Client: How can a small protein grip a helical surface where water-avoiding side chains lie among charged ones?

Consultant: It has to cover the oily patches without stranding a charge away from water or a partner. Here that surface belongs to a MazG nucleotide pyrophosphohydrolase domain-containing protein from Rhizobium. All the structures and outcomes we discuss come from a prediction model, and real binding may differ.

Client: The target sequence is: MDMEVPKLRELGEPERQAVLERLAVTLKRTAQWAADEGDEALEMVMASVGRALLSVANDISSSEDILLAEDVAIRALSLMTSFHCRHPHYPLGPALH

My starting design, a minibinder, is: MSDIKKYASIEDDDEADEYAKRVLHSGNYANAEEFSGALKFHLKTLILELRASKDKSSPEYIKKRRRAKRIIRLLHKEGLISDEEAERFMKLL

Predicted complex (target, then binder):
């Protein structure tokens, strides 16, 4: 399973939107699993990031927004990877592309 | 991580500031360092939401922007972000 975030600044607009939307869905799902394991802080962080990335996916306006979204996405993916290492029975999501 | 959830749940900005200060100054250096990283990440997430928002006059937007400013000021005063970082974050608001 591919848990990497492509460089958003190197994608065309529709590809960037699709990646961000898919990441947002994956974050929401992983947030629920974190809640099921009692990790309320991780649940909150993943849910919040998922909402933020979804909002940006629908209204990207500047290279600064793209870089900020990339930075946030990379850190969020690191948290999801760590979660899956601790709880390997949860299925990995489909590749972000 | 549970400290960041508690921080985020506090509605009043002054109470949230005082809670964050207590965590940062608790004497538990490992926990304080973890909280500062979580607070920086929370700030970046808030900024991203603010910049993507279509309704910049709503009460929700105004409250979120005010909280983001509070976080920038707190991080800067605590020496957790540089003058340059604080200025850049403020410009994005």
């Amino acid at each position: 399973m591919d848990m990497e975030v492509p460089k958003l600044r190197e994608l065309g607009e529709p590809e960037r939107q699709a990646v961000l939307e898919r990441l947002a869905v994956t974050l929401k799902r992983t947030a629920q699993w974190a809640a099921d394991e009692g990790d309320e802080a991780l649940e909150m962080v993943m849910a919040s990031v998922g909402r933020a990335l979804l909002s940006v996916a629908n209204d990207i306006s500047s290279s600064e927004d793209i870089l900020l979204a990339e930075d946030v996405a990379i850190r969020a993916l690191s948290l999801m990877t760590s979660f899956h290492c601790r709880h390997p029975h949860y299925p990995l999501g489909p590749a972000l592309h | 991580m549970s400290d960041i959830k508690k921080y985020a749940s506090i509605e009043d900005d002054d109470e949230a500031d005082e809670y964050a200060k207590r965590v940062l100054h608790s004497g538990n250096y490992a926990n304080a360092e973890e909280f500062s990283g979580a607070l920086k990440f929370h700030l970046k997430t808030l900024i991203l939401e603010l910049r993507a928002s279509k309704d910049k006059s709503s009460p929700e937007y105004i409250k979120k922007r005010r909280r983001a400013k509070r976080i920038i000021r707190l991080l800067h005063k605590e020496g957790l972000i540089s003058d340059e970082e604080a200025e850049r974050f403020m410009k994005l608001l």

What does the substitution S2E do?

Consultant: That design is predicted to bind far more tightly. S2, in the binder's first helix, only grazes target A41, while the glutamate sits near target D39, a like charge that should repel it. Binder M1 gains contact with target V45, but the contacts do not clearly explain so large a gain. This becomes the running best.

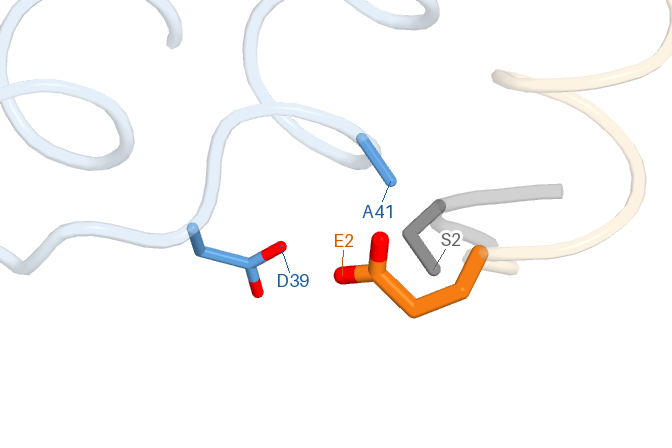
S2E beside target D39 and A41, with the old side chain gray, the new one orange and target residues blue. Dashes in these pictures mark polar contacts in a single prediction; the text goes by what most predictions agree on, which may be fewer bonds.

Client: What about A8L, further along that helix?

Consultant: By the model, it is less likely to bind than the running best. Alanine rests against target M44, whereas leucine hardly reaches it, and binder E2 no longer lies near target D39. The larger side chain may fit poorly and shift the helix. A8 stays.

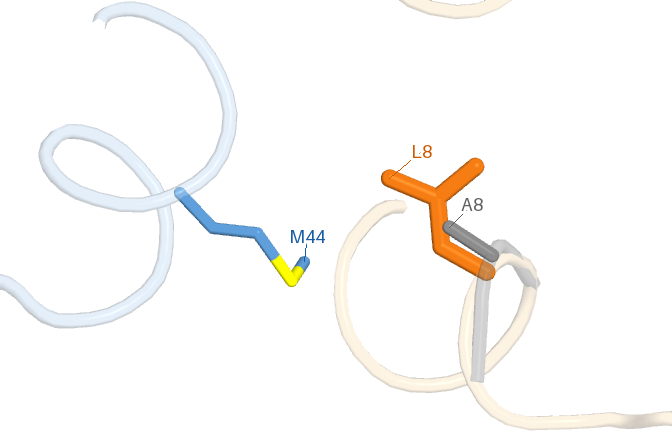
A8L with target M44.

Client: And H42M, in the third helix?

Consultant: Predicted binding is about the same. Histidine has no consistent contact with the target, and methionine only brushes target M44, probably burying too little surface to matter. The running best keeps H42.

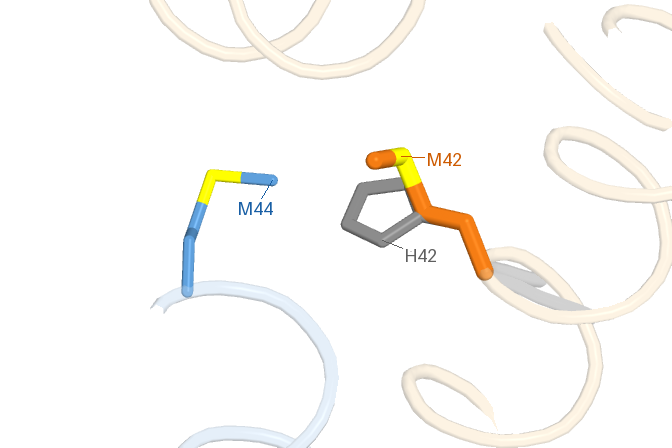
H42M with target M44.

Client: How does L48M fare on the same helix?

Consultant: The prediction is for weaker binding. Leucine nestles among target V56, L68, A69 and V72. Methionine keeps these and reaches target A52 and L53, while binder R88 gains a salt bridge to target E64. The added contacts do not account for the loss, though a flexible methionine may cost more to hold still than a branched leucine. L48 remains.

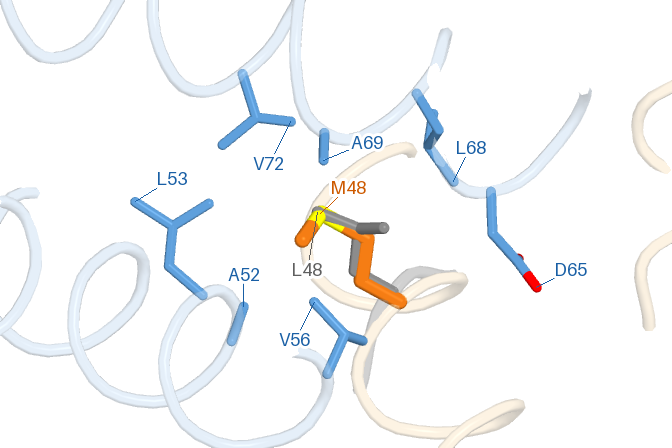
L48M among target A52, L53, V56, L68, A69 and V72.

Client: What happens with T45Y, one helical turn earlier?

Consultant: This design is far more likely to bind, by the model. Threonine touches target V49, and tyrosine lies against both S48 and V49. Its broad ring plausibly covers more of the target helix, with a hydroxyl that can tolerate a partly wet edge. The running best now carries S2E/T45Y.

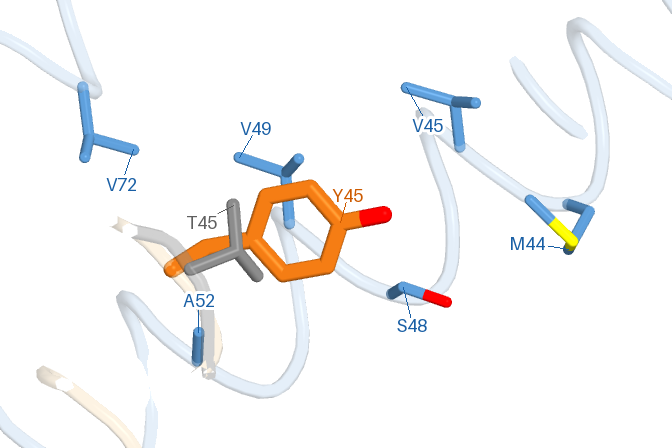
T45Y with nearby target residues, including S48 and V49.

Client: Suppose we return to binder position 2 with E2A.

Consultant: The model expects essentially no change in binding. Alanine removes the like-charge pairing with target D39 and just skims target A41. So the acid seems neither necessary nor very costly, and the running best retains it.

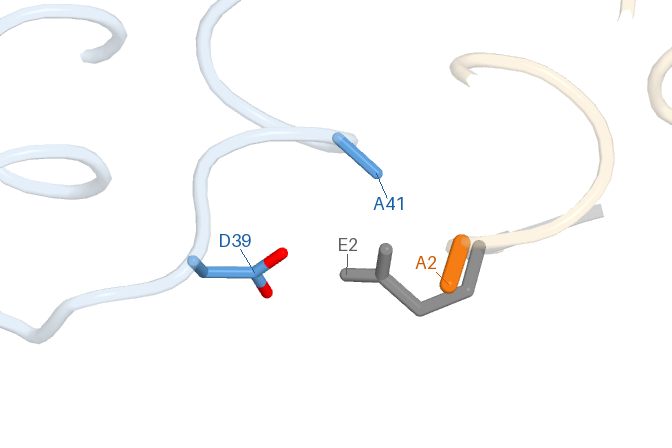
E2A beside target D39 and A41.

Client: What does R51Y do in the binder's third helix?

Consultant: It is much less likely to bind, by the model. Arginine lies against target D65 and forms a salt bridge with it. With tyrosine, the complex has no reliable predicted arrangement, so new contacts cannot be read. Losing the positive charge and placing a rigid ring beside an acid could both contribute. R51 is kept.

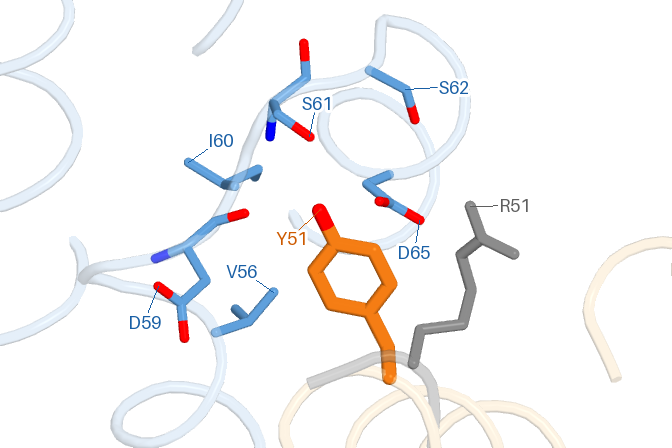
R51Y laid onto the earlier design's pose, near target V56, D59, S62 and D65.

Client: And L48A?

Consultant: Much weaker binding is predicted. Leucine fills the patch formed by target V56, L68, A69 and V72, and with alanine the model cannot place the binder with confidence. A methyl group presumably leaves that hydrophobic space unfilled. The running best holds on to L48.

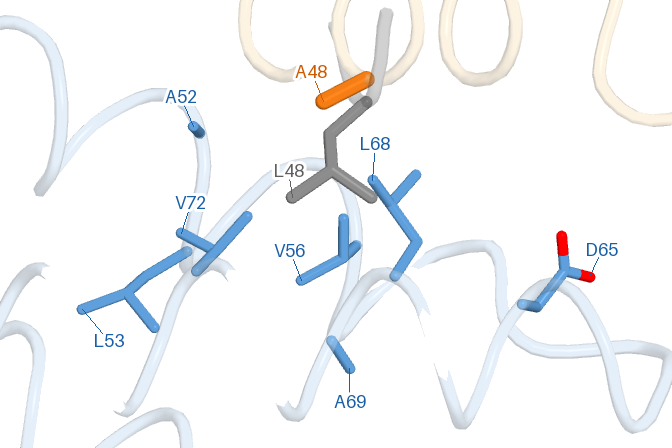
L48A among target V56, L68, A69 and V72.

Client: How about F41W, also in the third helix?

Consultant: The design is predicted to bind far more weakly. Phenylalanine sits against target V45, V49, V72, R75 and L79. Tryptophan keeps those, adds target A76 and hydrogen bonds to the backbone of target V72. Binder Y45 and L48 gain contacts too, but binder M1 leaves target A41, L42 and V45 for L79. The bigger ring may be displacing that methionine, so more contacts need not mean a better fit. F41 stays.

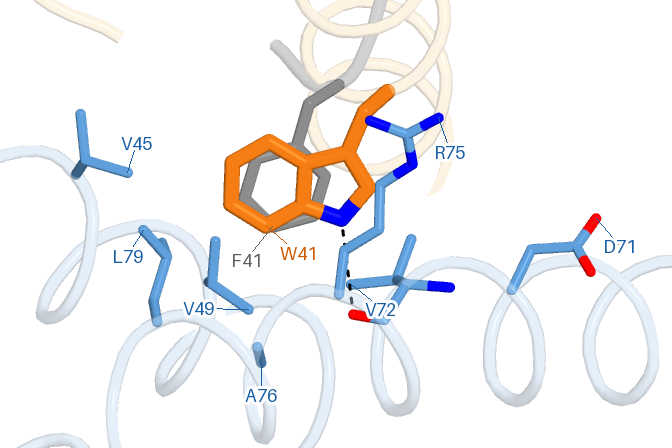
F41W among target V45, V49, V72, R75, A76 and L79.

Client: What is the effect of E2M?

Consultant: Predicted binding hardly moves. Methionine gives up the like charge near target D39 and makes only glancing contact with target A41. Binder M1 also loses target V45, so that contact alone is a poor explanation for the earlier gain from S2E. The running best is unchanged.

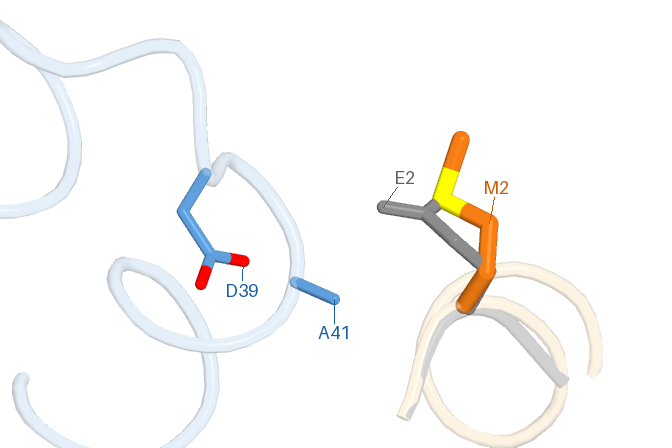
E2M beside target D39 and A41.

Client: And F41G?

Consultant: By the model, binding becomes far less likely. Glycine keeps none of the ring's contacts in any steady way. Elsewhere, binder K44 stops resting on target D71 and binder A52 leaves target V56. New contacts, including a salt bridge from binder E49 to target R51, do not compensate. Glycine probably empties the hydrophobic patch and may also loosen the helix, so F41 is retained.

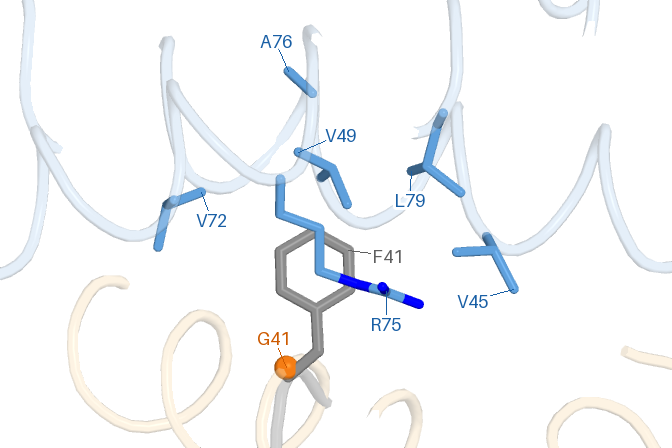
F41G among target V45, V49, V72, R75 and L79.

Client: What about L92S, in the binder's fifth helix?

Consultant: It is about as likely to bind as the running best, by the model. Leucine leans on target E64, and serine makes no lasting contact. A hydrocarbon against a charged residue at the rim probably contributes little. The substitution is not carried forward.

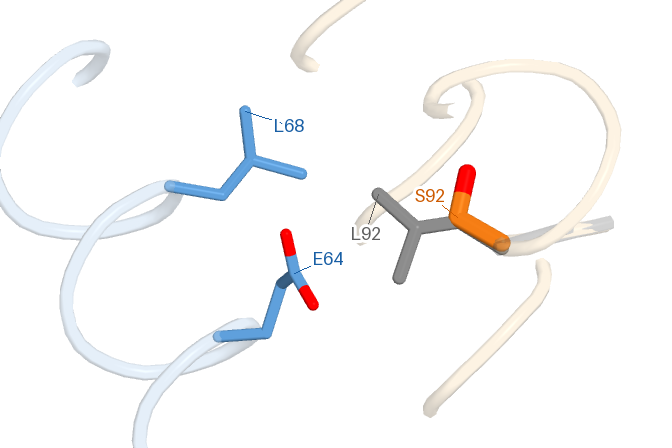
L92S near target E64 and L68.

Client: How does A52S do, at the end of the binder's third helix?

Consultant: There is no appreciable change in predicted binding. Serine preserves alanine's contacts with target S55 and V56 and adds a hydrogen bond to S55. That bond may simply replace ones both serines would make with water. The binder keeps A52.

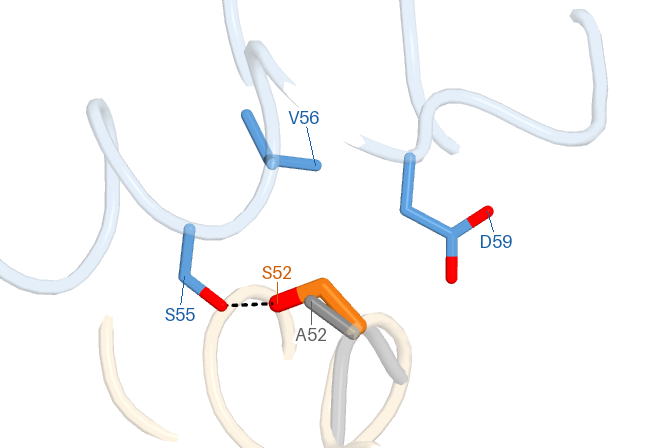
A52S with target S55, V56 and D59.

Client: And M1N, at the binder's amino terminus?

Consultant: A large drop in binding strength is predicted. Methionine spreads over target A41, L42 and V45, whereas asparagine scarcely meets A41. Binder Y45 picks up target V72, without making up the difference. A short polar amide seems a poor cover for this oily patch, and M1 stays.

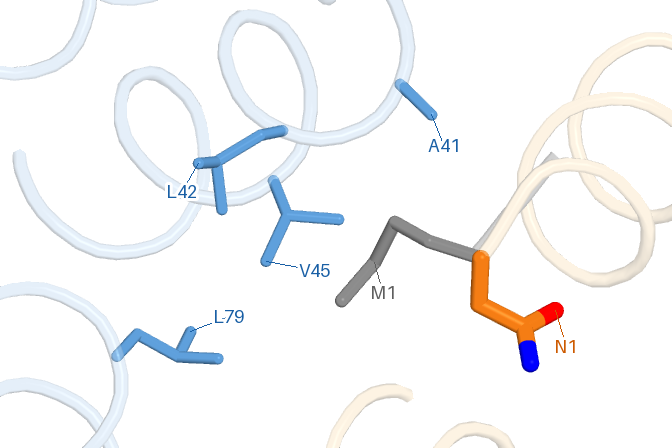
M1N near target A41, L42, V45 and L79.

Client: What does F41P give?

Consultant: That design is far less likely to bind, by the model. In place of phenylalanine's fit against target V45, V49, V72, R75 and L79, there is no dependable pose. Proline lacks both the aromatic surface and the backbone NH used in helical hydrogen bonding, and either could matter. The running best stands.

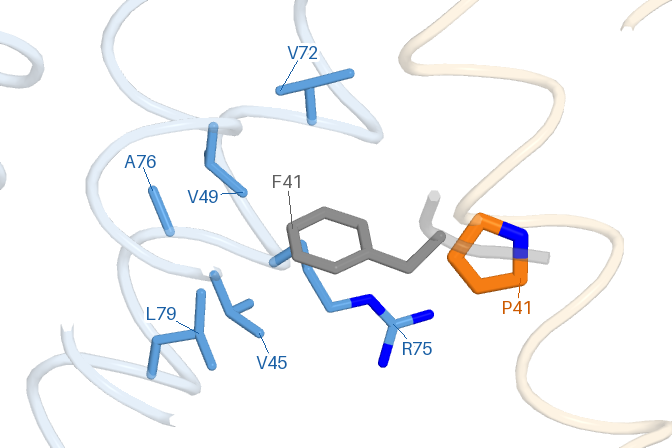
F41P among target V45, V49, V72, R75 and L79.

Client: What about R51N in the binder?

Consultant: It is predicted to bind more weakly, though the loss is smaller than with tyrosine. Asparagine hydrogen bonds to target D65 but gives up arginine's salt bridge and close packing. A neutral partner appears to satisfy this acid only partly, so R51 remains.

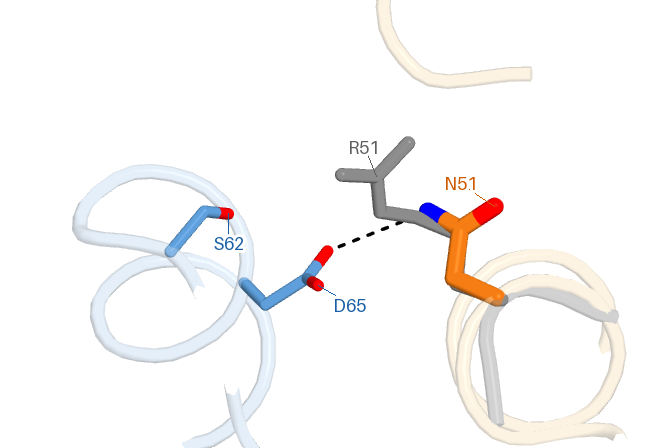
R51N near target S62 and D65.

Client: Which design comes out best overall?

Consultant: The one carrying S2E/T45Y, which has a confidently modelled interface and is predicted to bind far more tightly than the start. Its sequence is: MEDIKKYASIEDDDEADEYAKRVLHSGNYANAEEFSGALKFHLKYLILELRASKDKSSPEYIKKRRRAKRIIRLLHKEGLISDEEAERFMKLL

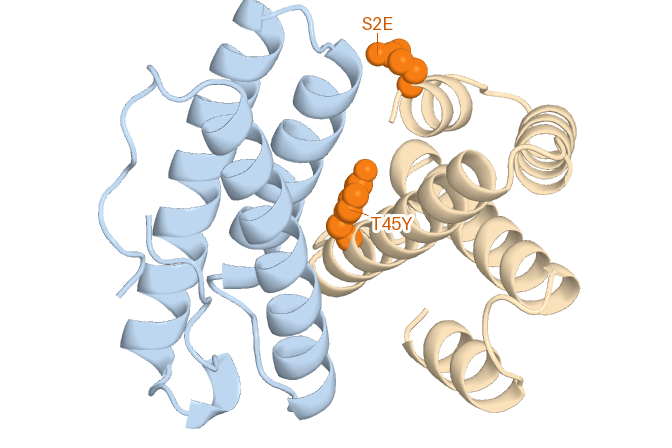
The whole final complex, with the target pale blue, the binder pale orange and the substituted side chains of S2E/T45Y as orange spheres.

Client: So what does this target want from a binder?

Consultant: The predictions favor well-fitted hydrophobic side chains, mostly on the binder's third helix. That means phenylalanine at 41 against target V45, V49, V72 and L79, tyrosine at 45 over target S48 and V49, and leucine at 48 among target V56, L68, A69 and V72. They also favor methionine at 1 on target A41, L42 and V45, a small alanine at 8 against target M44, and arginine at 51 opposite target D65. Binder K5, K44 and K54 form modelled salt bridges to target E40, D71 and D59, although no substitution tests them.

At binder position 2, glutamate, alanine and methionine do about equally well, and serine is disfavored for reasons the contacts leave unclear. Positions 42, 52 and 92 tolerate the substitutions tried. The predictions argue against shrinking the side chains at 41 or 48, enlarging those at 8 or 41, swapping the leucine at 48 for methionine, putting a short polar residue at 1, or removing the positive charge at 51.